Side chains at a minibinder interface with ApaG

The target is protein ApaG from Acidithiobacillus ferrooxidans: MEDQPPTEIQISVETRYLPEQSSPEQEHFAFAYQITMQNNGPQTAQLLSRHWIITDAEGHVQEVKGPGVVGEQPTLQPGQRFRYTSGSVLSTPVGSMHGTFEWVSDTGESFVVPIPAFRLAAATVFH

The starting design is a 63-residue minibinder: ENEEFRRYLPIAQYGMDKVKDDLPPGYRVVQFPLIEYNGEYFFQMIAEDKDGNVVELKVKLVL

The predicted pose of the binder on its target:
Amino acid sequence: MEDQPPTEIQISVETRYLPEQSSPEQEHFAFAYQITMQNNGPQTAQLLSRHWIITDAEGHVQEVKGPGVVGEQPTLQPGQRFRYTSGSVLSTPVGSMHGTFEWVSDTGESFVVPIPAFRLAAATVFH
Amino acid sequence: ENEEFRRYLPIAQYGMDKVKDDLPPGYRVVQFPLIEYNGEYFFQMIAEDKDGNVVELKVKLVL
């Protein structure tokens, strides 16, 4: 076996603009995003690290990486899920995020799960 | 409406208030994750300067 299963950890994302934590006149746009990770595979796996690429509407890129989430490296048995919420600050009212989570299975094989790109947009689009 | 977003904000704001004075000059917040473990909350502020240098401030919150 040469390849790891790329989609055994299912990632879903929900986002929200945070108007009370934002200051558009100071180019400060805050967003919350909630990540749900579910192990749909047959093997137990442990989250090792996260890597985010965050791009604003002017093309400026922020890169964030680190062990687990706030240092936590949850281990998910088949069928288990883990969920957390985080915030991002952009200098523009619209931007995007994508990235990867690195995992290791209980067999010792590491694999990378992509986080599909998702949009961050200020609620000023909704009147 | 997602109730977890509503719970997140007050706790994250408390975390930000706990660490904001430790942020070095020239750094601005880019990420602020919050995680719950065993009924305790751990908050992180990740900040970046104009050169891409990163600082991470972390605090355990007692609610």
């Amino acid at each position: 076996m040469e390849d790891q299963p790329p989609t055994e950890i299912q990632i879903s994302v929900e986002t929200r603009y945070l108007p009370e934590q934002s200051s558009p006149e100071q180019e400060h746009f805050a967003f919350a995003y909630q990540i749900t990770m579910q192990n749909n595979g047959p093997q137990t796996a442990q989250l090792l690290s996260r890597h985010w690429i965050i791009t604003d509407a002017e093309g400026h890129v922020q890169e964030v990486k680190g062990p687990g989430v706030v240092g936590e490296q949850p281990t998910l048995q088949p069928g288990q899920r883990f969920r957390y919420t985080s915030g991002s600050v952009l200098s523009t009212p619209v931007g995007s995020m994508h990235g990867t989570f690195e995992w290791v299975s209980d067999t010792g094989e590491s694999f990378v799960v992509p986080i599909p790109a998702f949009r961050l947009a200020a609620a000023t689009v909704f009147h | 409406e997602n109730e977890e977003f509503r719970r997140y904000l007050p706790i994250a704001q408390y975390g930000m208030d706990k660490v904001k004075d430790d942020l070095p000059p020239g750094y601005r917040v880019v990420q602020f994750p919050l995680i719950e473990y065993n009924g305790e909350y751990f908050f992180q502020m990740i900040a970046e300067d104009k050169d891409g240098n990163v600082v991470e401030l972390k605090v355990k919150l007692v609610l």

The binder lays its first strand alongside a target strand, with backbone hydrogen bonds joining its Val30, Phe32 and Leu34 to target Val89, Gly87 and Thr85. Binder Gln31 hydrogen-bonds to target Tyr33, Ser86 and Ser88, while binder Ile35 rests against target Val70, Glu72 and Phe82. From the binder's first helix, Phe5 and Tyr8 cover the target sheet around Ala32 and Thr85.

All structures and binding effects here are computed, not measured. Each design is compared with the template, the best design so far, from which it is made.

1. V30Y is predicted to weaken binding greatly. Binder Val30 touches target Gln62 and pairs its backbone with target Val89, whereas the tyrosine design has no reliable placement. The ring may be too bulky for this stretch of paired strand. Valine stays.

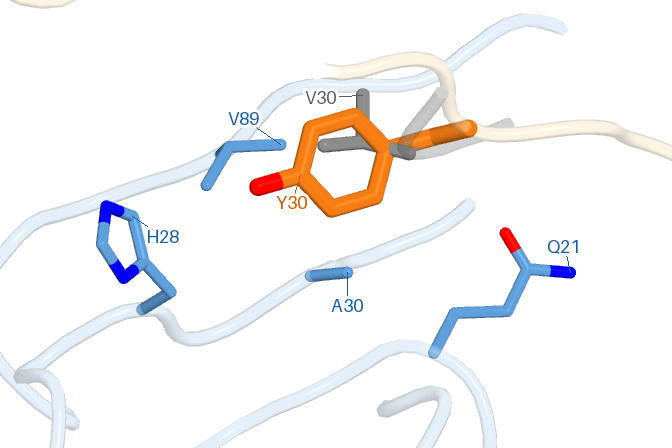
V30Y near target His28 and Val89, with the old binder overlaid on the new pose, the old side chain gray, the new one orange and target residues blue. Throughout, dashed lines are the polar contacts of just the one model drawn; the text counts only contacts that most of the models share.

2. R7K with Q44E scores far below the template and is dropped. Binder Arg7 has no lasting target contact, while binder Gln44 lies against target Val70. A negative charge beside that nonpolar side chain could be costly, but the new pose is uncertain and neither mutation is tested alone.

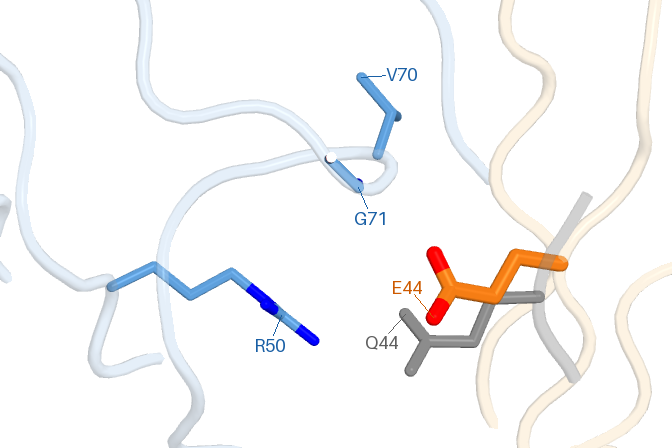
Q44E with target Arg50, Val70 and Gly71.

3. With E1M, Y37K and E48K, predicted affinity increases sharply. Binder Lys37 keeps the tyrosine's contact with target Glu72 and adds a salt bridge. Where binder Glu48 only grazed target Gln62, lysine hydrogen-bonds to it and to the backbone of target Glu63. Binder Met1 gives up a salt bridge to target Arg16. Positive charge plausibly suits these acidic surroundings, though the credit belongs to the group. All three enter the template.

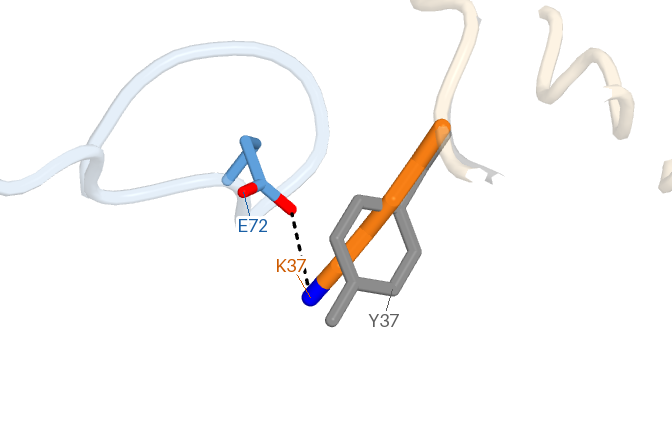
Y37K beside target Glu72.

4. Together, Q13E and I35V are expected to help, and both are carried forward. Binder Glu13 hydrogen-bonds to target Gln21, as glutamine did. The smaller binder Val35 still meets target Val69, Val70, Glu72 and Phe82 but no longer reaches Tyr84. These contacts do not explain the gain.

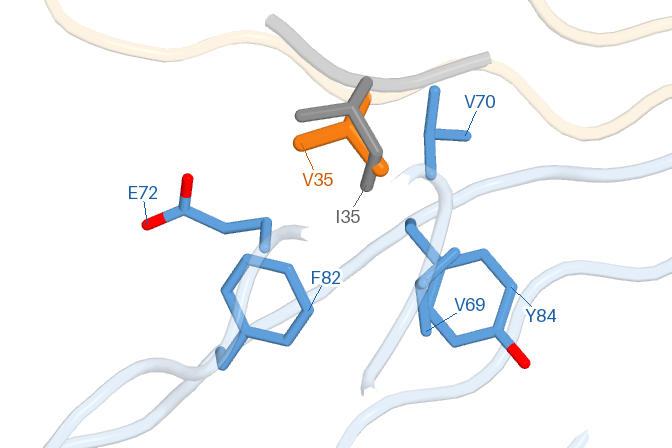
I35V among target Val69, Val70, Glu72, Phe82 and Tyr84.

5. The combination of E4D, Q31M and L34N is predicted to destabilize the complex severely. The shorter binder Asp4 loses touch with target Arg83. Binder Met31 lies against target Trp52, Ile54 and Val64 but lacks glutamine's hydrogen bonds to Tyr33 and Ser88. Binder Asn34 preserves the strand pairing and adds a bond to the backbone of target Thr85. The losses may outweigh that addition, although no single mutation can be blamed. None is kept.

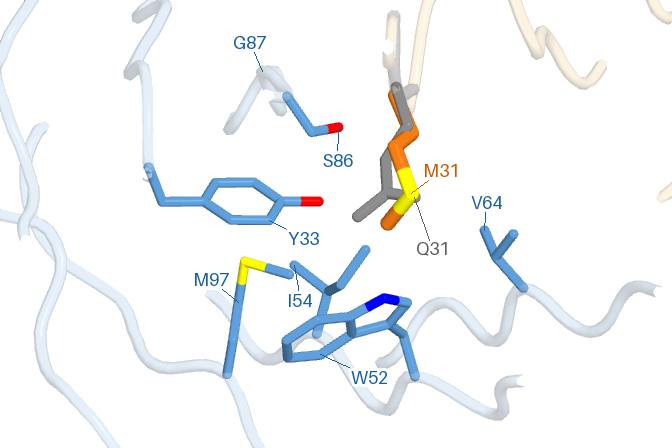
Q31M with target Tyr33, Trp52, Ile54 and Val64.

6. Q31K alone is expected to hurt badly. Binder Gln31 hydrogen-bonds to target Tyr33 and Ser88 while touching nonpolar Ile54 and Val64. With lysine, no dependable pose emerges. This partly hydrophobic site probably cannot compensate for stripping water from a charged group, and glutamine remains.

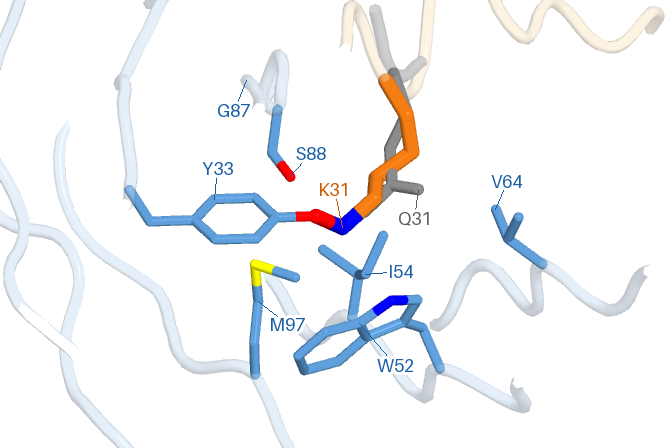
Q31K near target Tyr33, Ile54, Val64 and Ser88.

7. Q31Y scores about level with the template, which stays unchanged. Binder Tyr31 exchanges the hydrogen bonds to target Tyr33 and Ser88 for one to Trp52, and still touches Val64. Set beside methionine and lysine, this suggests that the site accepts different shapes if the side chain is uncharged and can hydrogen-bond.

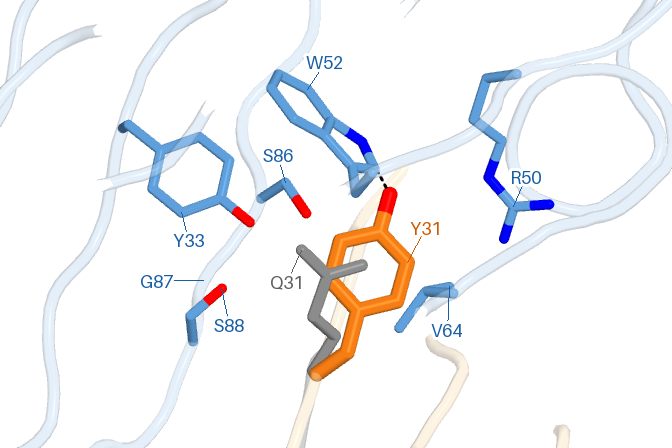
Q31Y with target Tyr33, Trp52 and Val64.

8. Under M1W, N2V and L9H, predicted affinity decreases steeply. In the template, binder Met1 touches target Arg16, binder Asn2 hydrogen-bonds to target Gln34, and binder Leu9 rests on target Leu18 and Gln21. The new design cannot be positioned with confidence, so which mutation matters is unresolved. All three are discarded.

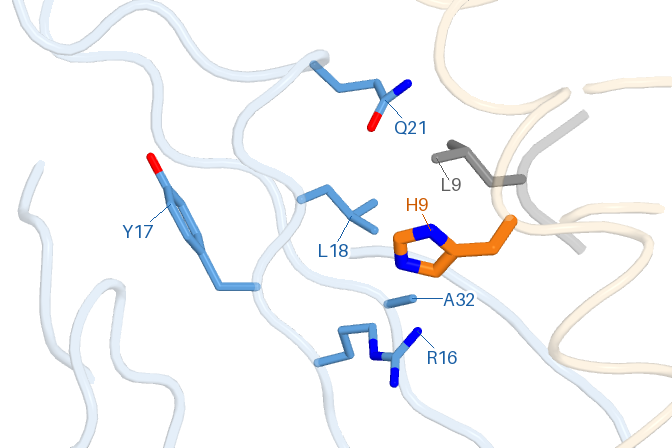
L9H near target Arg16, Leu18 and Gln21.

9. Y8D is predicted to strengthen binding and joins the template. Binder Tyr8 covered target Ala32, Thr85 and Ser86 and bonded to the backbone of Gly87. Aspartate contacts only target Thr85, with a hydrogen bond. Nearby, binder Glu4 gains a salt bridge to target Arg81, and binder Leu9 moves from target Leu18 to Arg16. Removing the ring may let the helix settle more favorably.

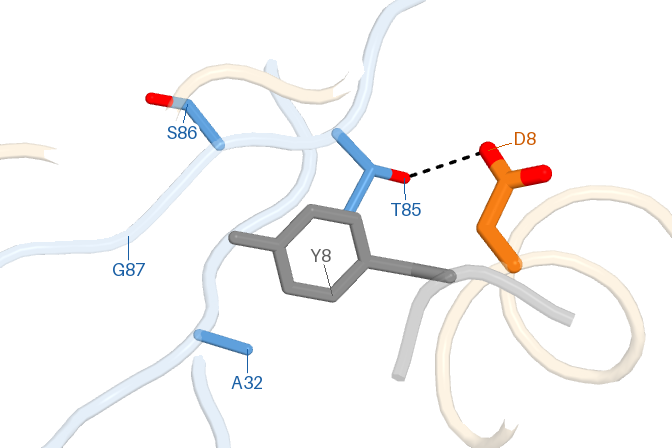
Y8D with target Ala32, Thr85, Ser86 and Gly87.

10. F5Y leaves predicted affinity essentially unchanged. Like phenylalanine, binder Tyr5 sits on target Glu14, Tyr33, Gln34 and Thr85, though it loses Arg16 and Ala32. Its hydroxyl finds no hydrogen-bond partner on the target, so the shared ring seems to do the work. The template retains phenylalanine.

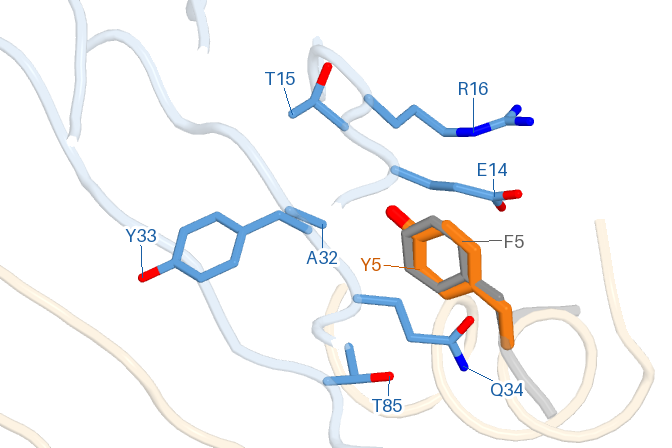
F5Y among target Glu14, Arg16, Tyr33, Gln34 and Thr85.

11. Pairing F5S with Q31V gives a design that scores far below the template. Binder Ser5 holds none of the ring's broad contact with the target sheet. Binder Val31 touches target Val64 and Ser88 but cannot replace the hydrogen bond to Tyr33. The binder also shifts, bringing its Glu3 and Arg7 to target Glu72. Either mutation could have removed an anchor, and neither is adopted.

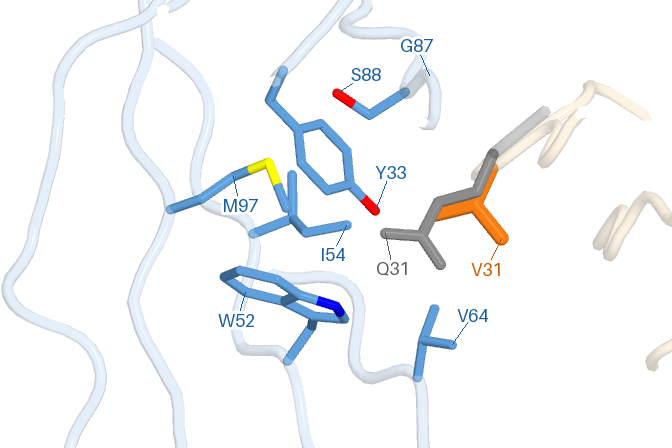
Q31V with target Tyr33, Val64 and Ser88.

12. F5L, V30W and V35N are together predicted to weaken binding substantially, so the template stands. No trustworthy pose remains to inspect. The mutations remove the binder's ring from the sheet around target Tyr33, add bulk where the binder pairs with target Val89, and replace a nonpolar neighbor of target Val70 with an amide. The result echoes V30Y, but any of the three could contribute.

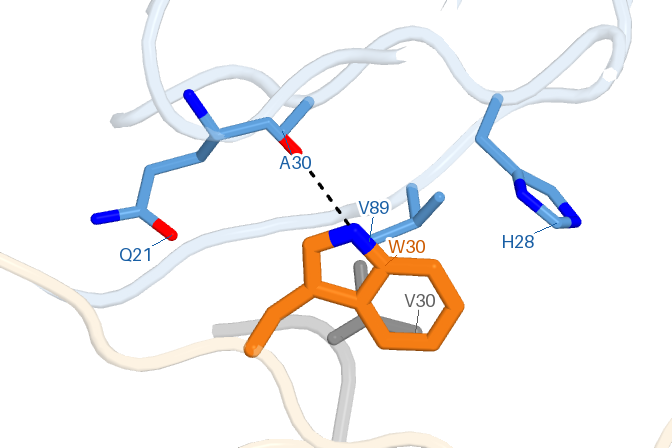
V30W near target His28 and Val89, with the old binder overlaid on the new pose.

13. P33S is predicted to stabilize the complex slightly and is kept. Binder Pro33 only brushes the target in the template, whereas serine hydrogen-bonds to target Ser86. Neighboring binder Phe32 gains a backbone hydrogen bond to the same residue, perhaps because the strand is freed from proline's constraint. Binder Asp8 meanwhile loses target Thr85, which may limit the benefit.

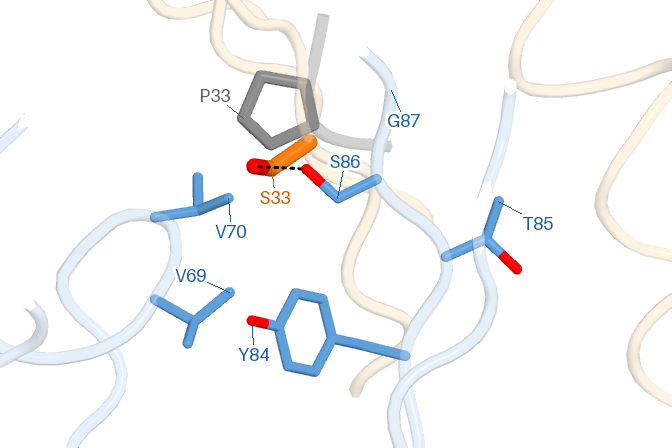
P33S beside target Val70, Thr85, Ser86 and Gly87.

14. N2K is expected neither to help nor to hurt appreciably. Binder Asn2 hydrogen-bonds to target Gln34, while Lys2 bonds through its backbone to target Glu14, an interaction that binder Met1 loses. The new charge forms no salt bridge, and the exchange looks roughly even. Asparagine stays.

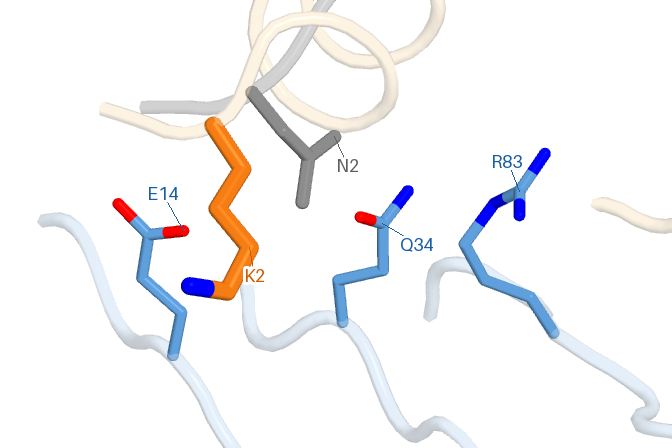
N2K with target Glu14, Gln34 and Arg83.

15. M16F scores about the same as the template and is not retained. Binder Met16 skims target Gln21 and Val89, and phenylalanine meets both more fully. However, binder Phe5 loses target Ala32 and Thr85, so packing gained in one place may be paid for in another.

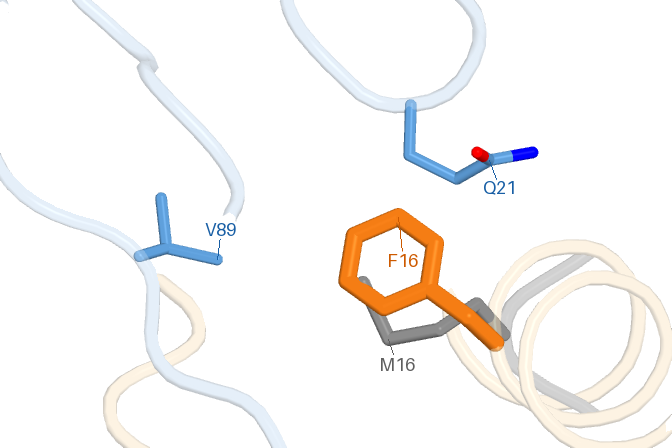
M16F beside target Gln21 and Val89.

The best overall is design 13, which carries E1M, Y8D, Q13E, P33S, I35V, Y37K and E48K. It scores far above the start, and its interface is modeled with confidence.

Its sequence is: MNEEFRRDLPIAEYGMDKVKDDLPPGYRVVQFSLVEKNGEYFFQMIAKDKDGNVVELKVKLVL

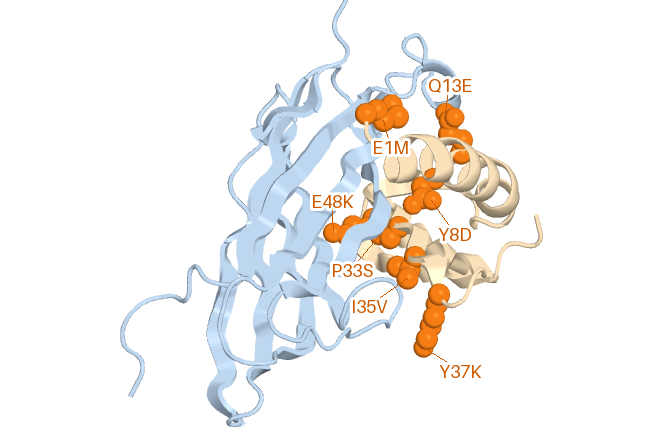
The final complex, with the target pale blue, the binder pale orange and side chains that differ from the start as orange spheres.

The predictions favor a binder whose residues 30, 32 and 34 pair their backbones with target Val89, Gly87 and Thr85. Along that binder strand, they favor a compact valine at 30, an uncharged hydrogen-bonding glutamine or tyrosine at 31 and, slightly, serine over proline at 33. A nonpolar side chain at binder position 35 appears to suit target Val70 and Phe82. Binder lysines at 37 and 48 complement target Glu72 and the Gln62–Glu63 segment, although their support comes from a combined change. On the binder helix, the models favor an aromatic ring at 5 and aspartate over tyrosine at 8.

They disfavor large rings at binder position 30 and lysine at 31. Less certainly, because other mutations came along, they also argue against a purely nonpolar side chain at 31, loss of the ring at 5 and a negative charge at 44.